# Reshaping a nanobody interface against a bacterial polyketide cyclase family protein

The starting design was a 114-residue nanobody with no reliably predicted position on its target, a polyketide cyclase/dehydrase and lipid transport protein from Bacilli.

Target sequence: MKFSFELKTDATLEQVWGLYEDVNKWFSWESDLEDISLESEFKTGTHGTMKLVGRPQVTFVLESVTTNKEFTNKTIIPSIGEIYFSHEISKIDDKTLVKHSVEFVPLNRKAISEDLGLVSQVFSSVPKSVFSLLEVANG

Starting nanobody: QVQLVETGGGLVQPGGSLRLSCTASGFTVSSYVMTWYRQAPGKQRELVAVIYPSGSYTNYTDSVRGRFTISRDNTKNMVYLQMNSLKPEDTAVYYCNVFGDGSWGQGTQVTVSS

Folding the sequences together gives this model.
């Protein structure tokens, strides 16, 4: 089950990617972020930790990283399921399309209609973070 | 003003039971995914249980499955956690919250000790 939000910007792919690949810059556009760290470089397979306002510190893995194109981090909610946070950028005409997504994969069951409540609550800050990201990128 | 107030904590012997209550004011819980978290001294808060708006779906962290039961009464604007077969490792401050919300109440202390 997946929710997505997308906007176009005059910022370049490289300007947006620069805000993704340096996790210390995430504080400038991820409004509910209190702390973040990576165990190594910003690349596929790297583990990290983050602290969001009102939630326990969690670990994540960079499930995929493709420079100037996308990255996805995965958080496991023990006994509940997995949440994927996708960040995609692409060139559309002379602009950049930025698309952020949240996907919930329930543990050992199929998705049900009430999973929408959980996914929409996790997703609720995503549109604001995209607006903030583009504001910083155009800077 | 929007509040979630946890009550029902206390001191109990191993194998005992407690029922925690979460009272919401200033908003209605009926359309929200509601959660219980706990935080032991020196540890991070961890998810304990989740309940969906209709109460049709619940889930638990493995260490409490089969011992704890989350429930809700949307007409009373309340969420509950029934805790049975309590163990010393269940000792923590327990918090209720809306899943994904950044606001926390004071919590209620549960102490399991002989």
């Amino acid at each position: 089950m997946k929710f997505s939000f997308e906007l176009k910007t005059d910022a370049t792919l490289e300007q947006v990617w620069g805000l993704y690949e340096d996790v210390n810059k995430w504080f400038s556009w991820e409004s509910d972020l209190e702390d973040i760290s990576l165990e190594s470089e910003f690349k596929t397979g790297t583990h990290g930790t983050m602290k969001l306002v009102g939630r326990p510190q969690v670990t994540f893995v960079l499930e995929s990283v493709t420079t100037n194109k996308e990255f996805t981090n995965k958080t496991i909610i023990p006994s509940i399921g997995e949440i994927y946070f996708s960040h995609e950028i692409s060139k559309i005409d002379d602009k950049t399309l930025v698309k952020h997504s949240v996907e919930f994969v329930p543990l050992n069951r199929k998705a049900i209609s009430e999973d929408l409540g959980l996914v929409s609550q996790v997703f609720s800050s995503v549109p604001k973070s995209v607006f903030s990201l583009l504001e910083v990128a155009n800077g | 003003q929007v509040q979630l107030v946890e009550t029902g904590g206390g001191l109990v012997q191993p194998g005992g039971s407690l029922r925690l209550s979460c009272t919401a004011s200033g908003f209605t819980v009926s359309s929200y995914v509601m959660t219980w978290y706990r935080q032991a001294p020196g540890k991070q808060r961890e998810l304990v249980a989740v309940i969906y708006p209709s109460g049709s779906y619940t889930n638990y962290t493995d260490s409490v499955r089969g011992r704890f039961t989350i429930s809700r009464d949307n007409t009373k604007n309340m969420v509950y956690l029934q805790m049975n077969s309590l163990k010393p490792e269940d000792t923590a401050v327990y918090y209720c919250n809306v899943f994904g919300d950044g606001s926390w109440g004071q919590g209620t202390q549960v102490t399991v000790s002989s």

All structures and binding effects described here came from computation rather than measurement. Residues are numbered sequentially along each chain, not by an antibody scheme.

## Round 1: Y57F

Y57F had no appreciable effect on predicted binding. Removing the hydroxyl from this CDR2 tyrosine left the nanobody without a dependable pose, so there were no contacts to compare. The starting design was retained.

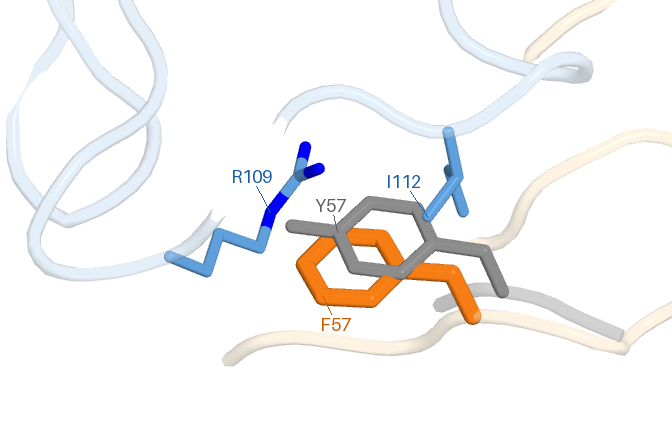
Y57F, with the old side chain in gray, the new one in orange and target residues R109 and I112 in blue. The close-ups each come from a single predicted structure, whose polar contacts are dashed; some don't hold up in repeat predictions, and the text doesn't count them.

## Round 2: V98T/D101F

With V98T/D101F, the binder was predicted to grip the target about as before. These CDR3 changes added a hydroxyl at one position and traded a negative charge for an aromatic ring at the other. No clear binding mode emerged, and neither was kept.

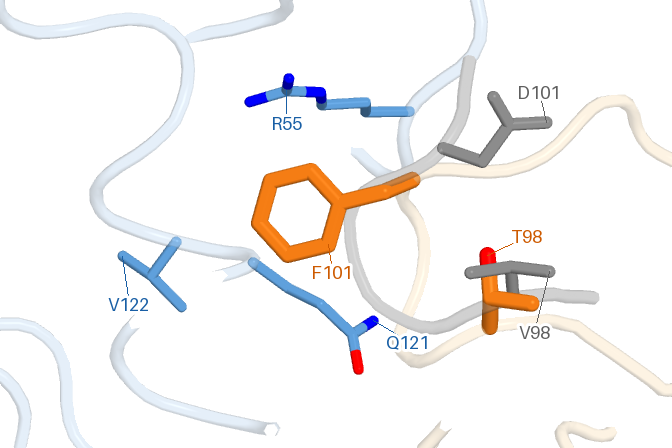
V98T/D101F with target residues R55, Q121 and V122.

## Round 3: Y52W

With the starting design as the baseline, Y52W greatly raised predicted affinity. The nanobody now adopted a defined pose, in which W52 of CDR2 lay against target I80, E114 and L118 and hydrogen-bonded to D115. Tryptophan combines a broad nonpolar face with a hydrogen-bond donor, which plausibly suited this partly greasy, partly acidic patch. The change was carried forward.

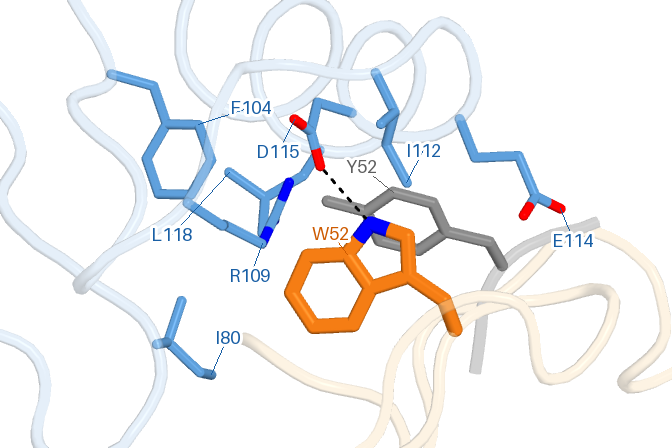
Y52W with target residues I80, E114, D115 and L118.

## Round 4: G100W/G102S

For the G100W/G102S variant, the computed strength of binding grew. In CDR3, G100 had only grazed the target loop from G54 to P56. W100 packed against target R55, F85 and V122 and made a backbone hydrogen bond to R55. S102 rested on target G54, replacing the glycine's backbone hydrogen bond.

CDR1 also gained contacts with target L118 and Q121, while W52 left target I80. Burial of the new ring probably helped, although this round could not separate the two changes. Both were kept.

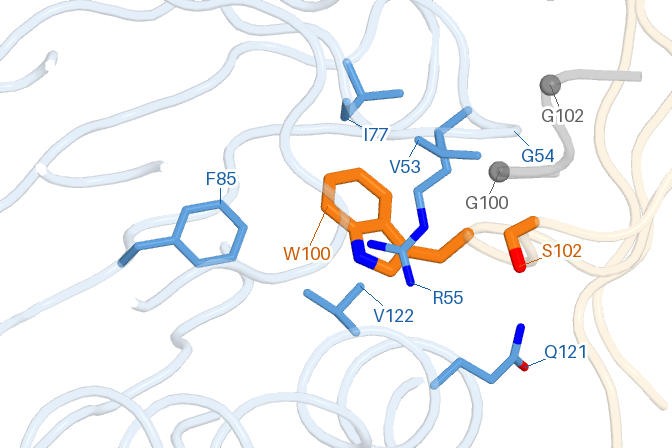
G100W/G102S with target residues G54, R55, F85 and V122.

## Round 5: Y57M

Y57M merited a look because it improved modelled binding. Y57 had leaned on target R109 and hydrogen-bonded to the backbone of S79, whereas M57 kept only the R109 contact. Binder W52 regained target I80, and V98 and W100 met target Q121, though some other contacts lapsed. The flexible methionine may have let its neighbors settle more comfortably. This became the best design so far.

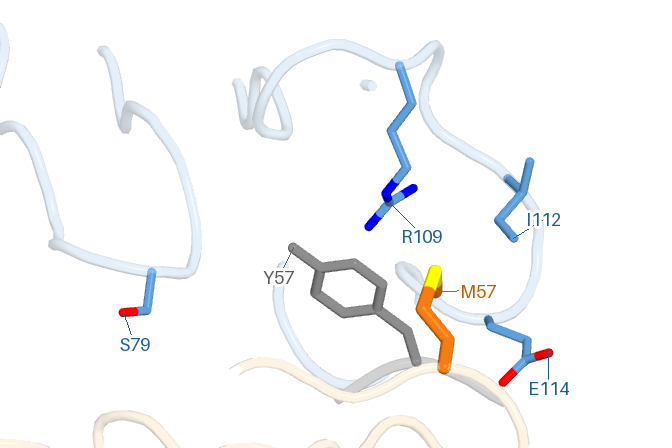
Y57M with target residues S79, R109, I112 and E114.

## Round 6: P53I

There was reason to expect that P53I made binding weaker. The CDR2 proline had packed against target E114, but isoleucine only brushed E114 and G117. Binder V33 gained contacts on that helix, while N59 and Y60 lost target S79 and V98 lost Q121. The losses apparently outweighed the gains, and proline stayed.

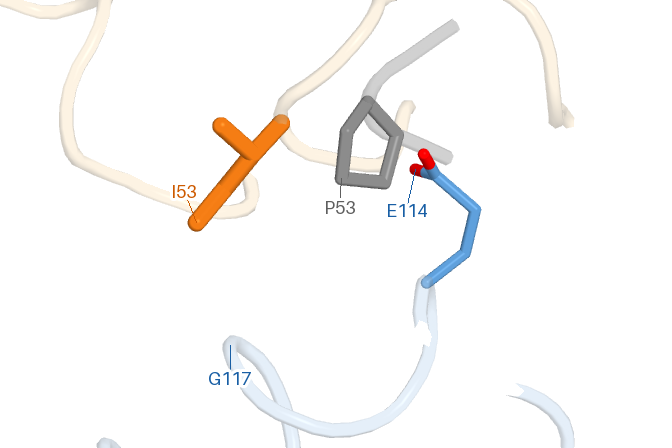
P53I with target residues E114 and G117.

## Round 7: W100G/D101S

W100G/D101S sharply weakened predicted binding. W100 had contacted target R55, I83, F85, Q121 and V122, whereas glycine offered only a backbone hydrogen bond to R55. Binder position 101 made glancing contact both before and after. Losing the ring was therefore the likelier cause, though the changes were not separated. Both were discarded.

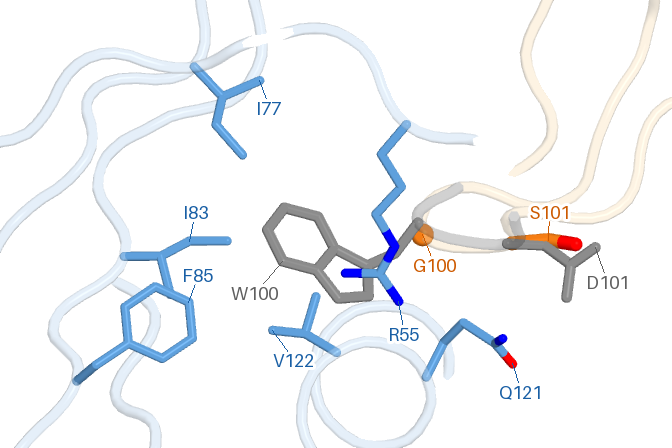
W100G/D101S with target residues R55, I83, F85, Q121 and V122.

## Round 8: W52Y/P53I

With W52Y/P53I, the binder gripped the target better in the model. W52 had touched target I80 and E114 and hydrogen-bonded to D115, while the restored tyrosine sat on L118. I53 lay against target G117, where proline had met E114. Binder V33 gained target G117 and Q121, and contacts with target S79 and R109 fell away.

This variant differed from that of round 6 only at position 52, so beside I53, tyrosine outperformed tryptophan, reversing the preference of round 3. Perhaps the smaller ring let isoleucine reach the helix surface left open by glycine. Both changes were carried forward.

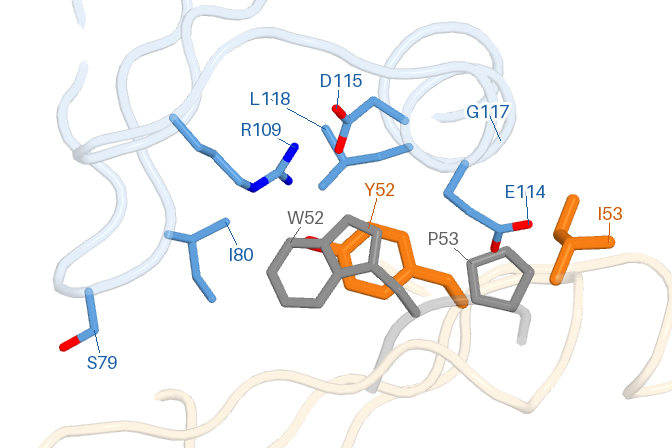
W52Y/P53I with target residues I80, E114, D115, G117 and L118.

## Round 9: S54L

Against the best design so far, S54L greatly lowered predicted affinity. S54 in CDR2 had hydrogen-bonded to target E114. Leucine packed against that glutamate and bonded to it through the backbone instead, and binder D101 lost its backbone hydrogen bond to target R55. A hydrocarbon was probably a poor substitute for a hydroxyl beside a charged group, and serine was retained.

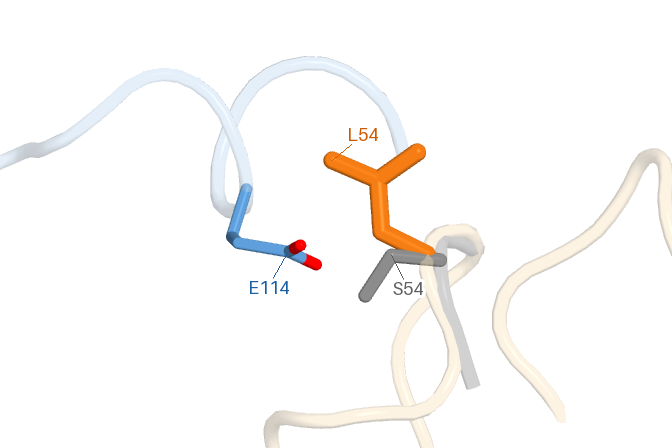
S54L with target residue E114.

## Round 10: I53Y

For the I53Y variant, the computed strength of binding shrank severely. Tyrosine kept the contact with target G117 and added E114. Binder Y52 gained target R109, I112 and E114, while M57 lost E114. These contacts did not readily explain so large a drop, although the bulky ring may have displaced CDR2. Isoleucine stayed.

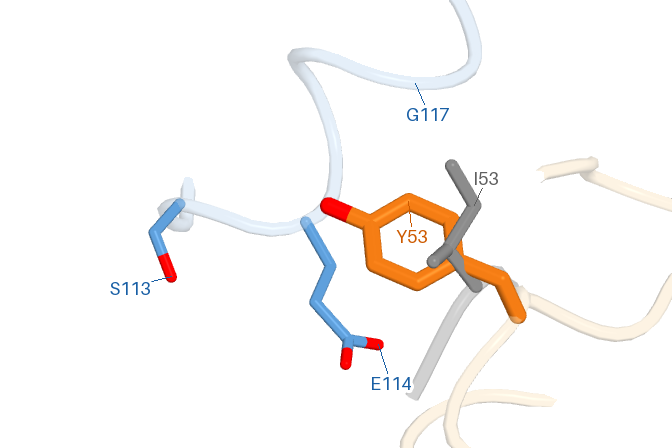
I53Y with target residues S113, E114 and G117.

## Round 11: M57Y

M57Y merited a look because it impaired modelled binding. Methionine had by now settled against target I112 and E114, whereas tyrosine contacted I112 and R109, hydrogen-bonding to the latter. Binder Y52 also gained hydrogen bonds, but I53 lost target G117. As in round 5, methionine was favored, suggesting that a pliable fit mattered more here than added polar contacts. M57 remained.

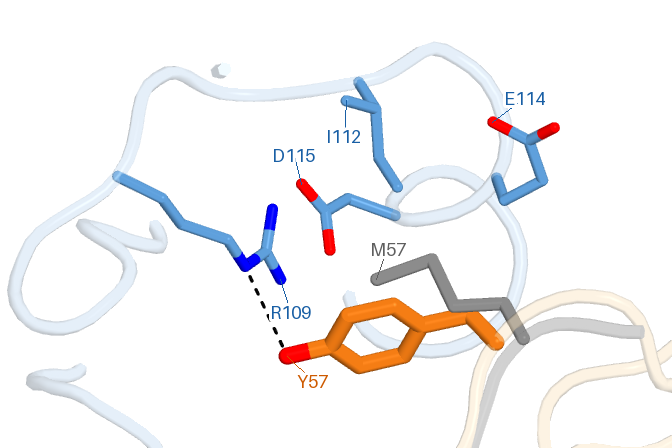
M57Y with target residues R109, I112, E114 and D115.

## Round 12: Y32E/F99L

Y32E/F99L was expected to make binding far weaker, and the nanobody could no longer be placed with confidence. Y32 in CDR1 had rested on target Q121. F99 in CDR3 had packed among target I77, L118 and V122, with a backbone hydrogen bond to Q121. Losing either ring, or adding the charge, could have been responsible. Neither change was kept.

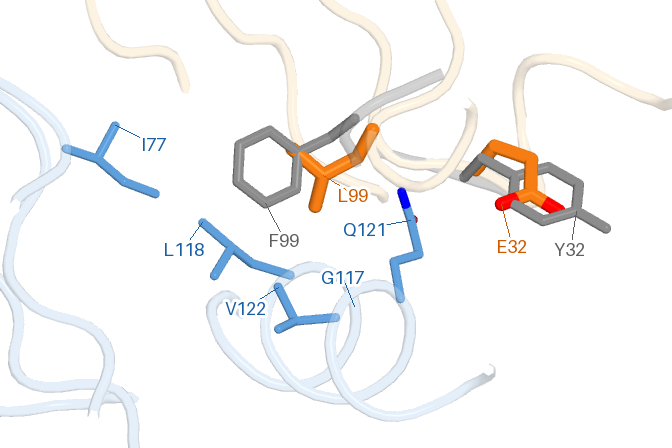
Y32E/F99L, laid onto the earlier design's pose, with target residues I77, L118, Q121 and V122.

## Round 13: W100L

W100L drastically weakened predicted binding and left no trustworthy pose. Tryptophan had bridged the target's strand residues I83 and F85 and its helical V122. Leucine is also hydrophobic, but presumably lacked the reach and flat surface to span them. This single change isolated the importance of W100, which was retained.

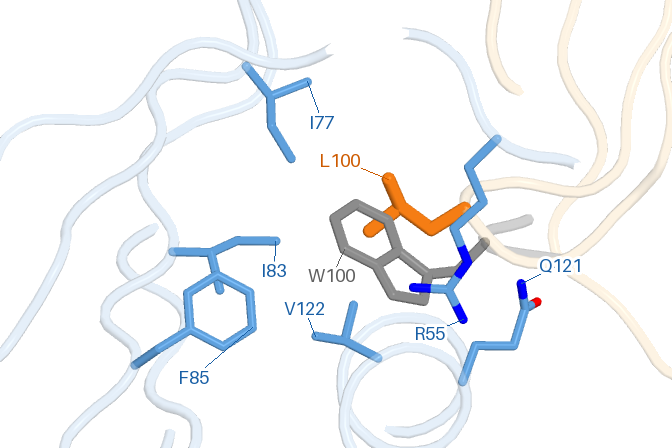
W100L with target residues I83, F85 and V122.

## Round 14: N59L

With N59L, the binder was predicted to grip the target less well. Both side chains at this CDR2 position touched target I80, so the greasier one found no new partner. Binder Y52 gained contacts, but I53 lost target G117, and S54 and M57 both lost target E114. The cost seemed to come from a shift elsewhere in the loop, and asparagine stayed.

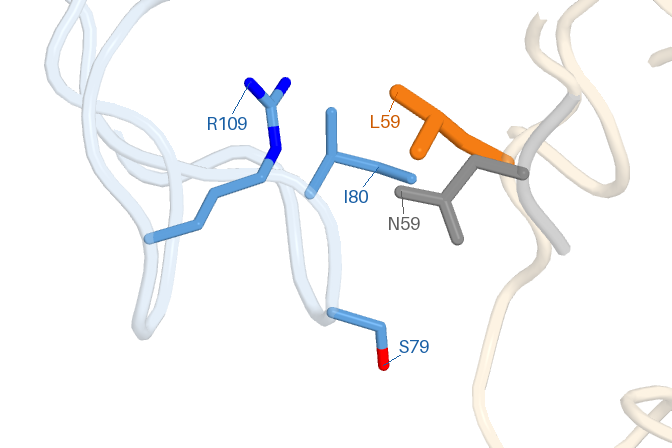
N59L with target residues S79, I80 and R109.

## Round 15: Y52M

Relative to the best design so far, Y52M steeply lowered computed affinity. Methionine preserved the contact with target L118 and added E114, but binder I53 came away from target G117. A backbone hydrogen bond to target R55 also passed from D101 to W100. A rigid ring at position 52 may have braced CDR2 in a way the flexible chain could not. The change was dropped.

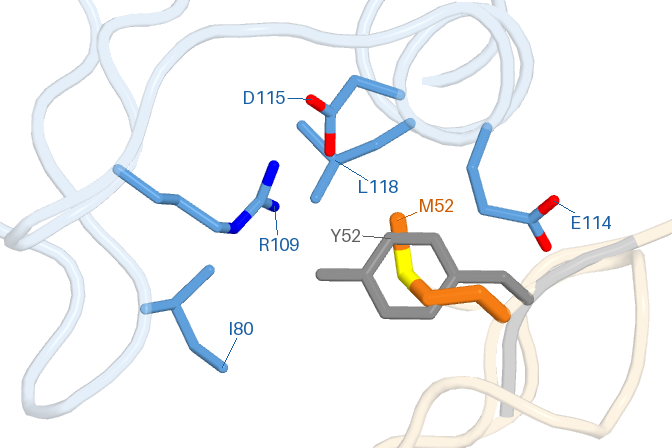
Y52M with target residues I80, E114, D115 and L118.

## The resulting design

The best design overall came from round 8. It differed from the start by P53I/Y57M/G100W/G102S, had a confidently modelled interface and was predicted to bind far better.

Final nanobody: QVQLVETGGGLVQPGGSLRLSCTASGFTVSSYVMTWYRQAPGKQRELVAVIYISGSMTNYTDSVRGRFTISRDNTKNMVYLQMNSLKPEDTAVYYCNVFWDSSWGQGTQVTVSS

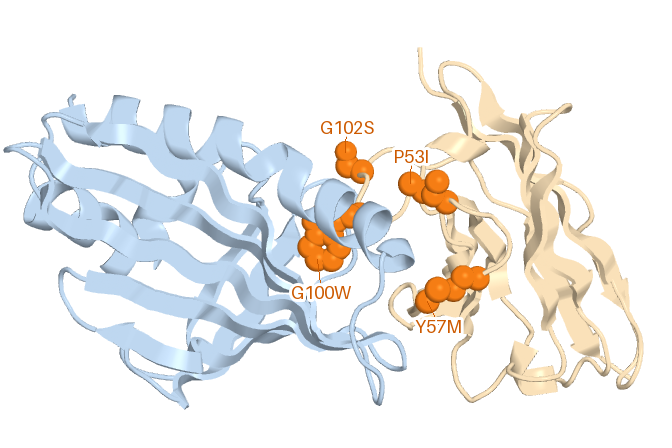
The whole final complex, with the target in pale blue, the binder in pale orange and side chains that differ from the start as orange spheres.

## What this target wants from a binder

The predictions favored large aromatic side chains in CDR3, with W100 on target I83, F85 and V122 and F99 on target I77, L118 and V122. The evidence was firmest for W100, since F99 was changed only together with Y32. Around this core, binder Y32 and V33 met target Q121, binder Y37, N97 and D101 hydrogen-bonded to target R55, and binder S102 and W104 engaged target G54.

In CDR2, the predictions favored residues that fitted as a group: tyrosine at 52 on target L118, isoleucine at 53 on G117, a small hydrogen-bonding serine at 54 beside E114, flexible methionine at 57 against I112 and E114, and asparagine at 59 on I80. Positions 52 and 53 were best judged together, because isoleucine was unfavorable beside tryptophan.

The models disfavored shrinking W100, removing the ring at 52, placing tyrosine at 53 or 57, and placing leucine at 54 or 59. Extra hydrogen bonds were no guarantee of progress, as several variants gained them through Y52 while losing other contacts with the target helix, and were predicted to bind worse.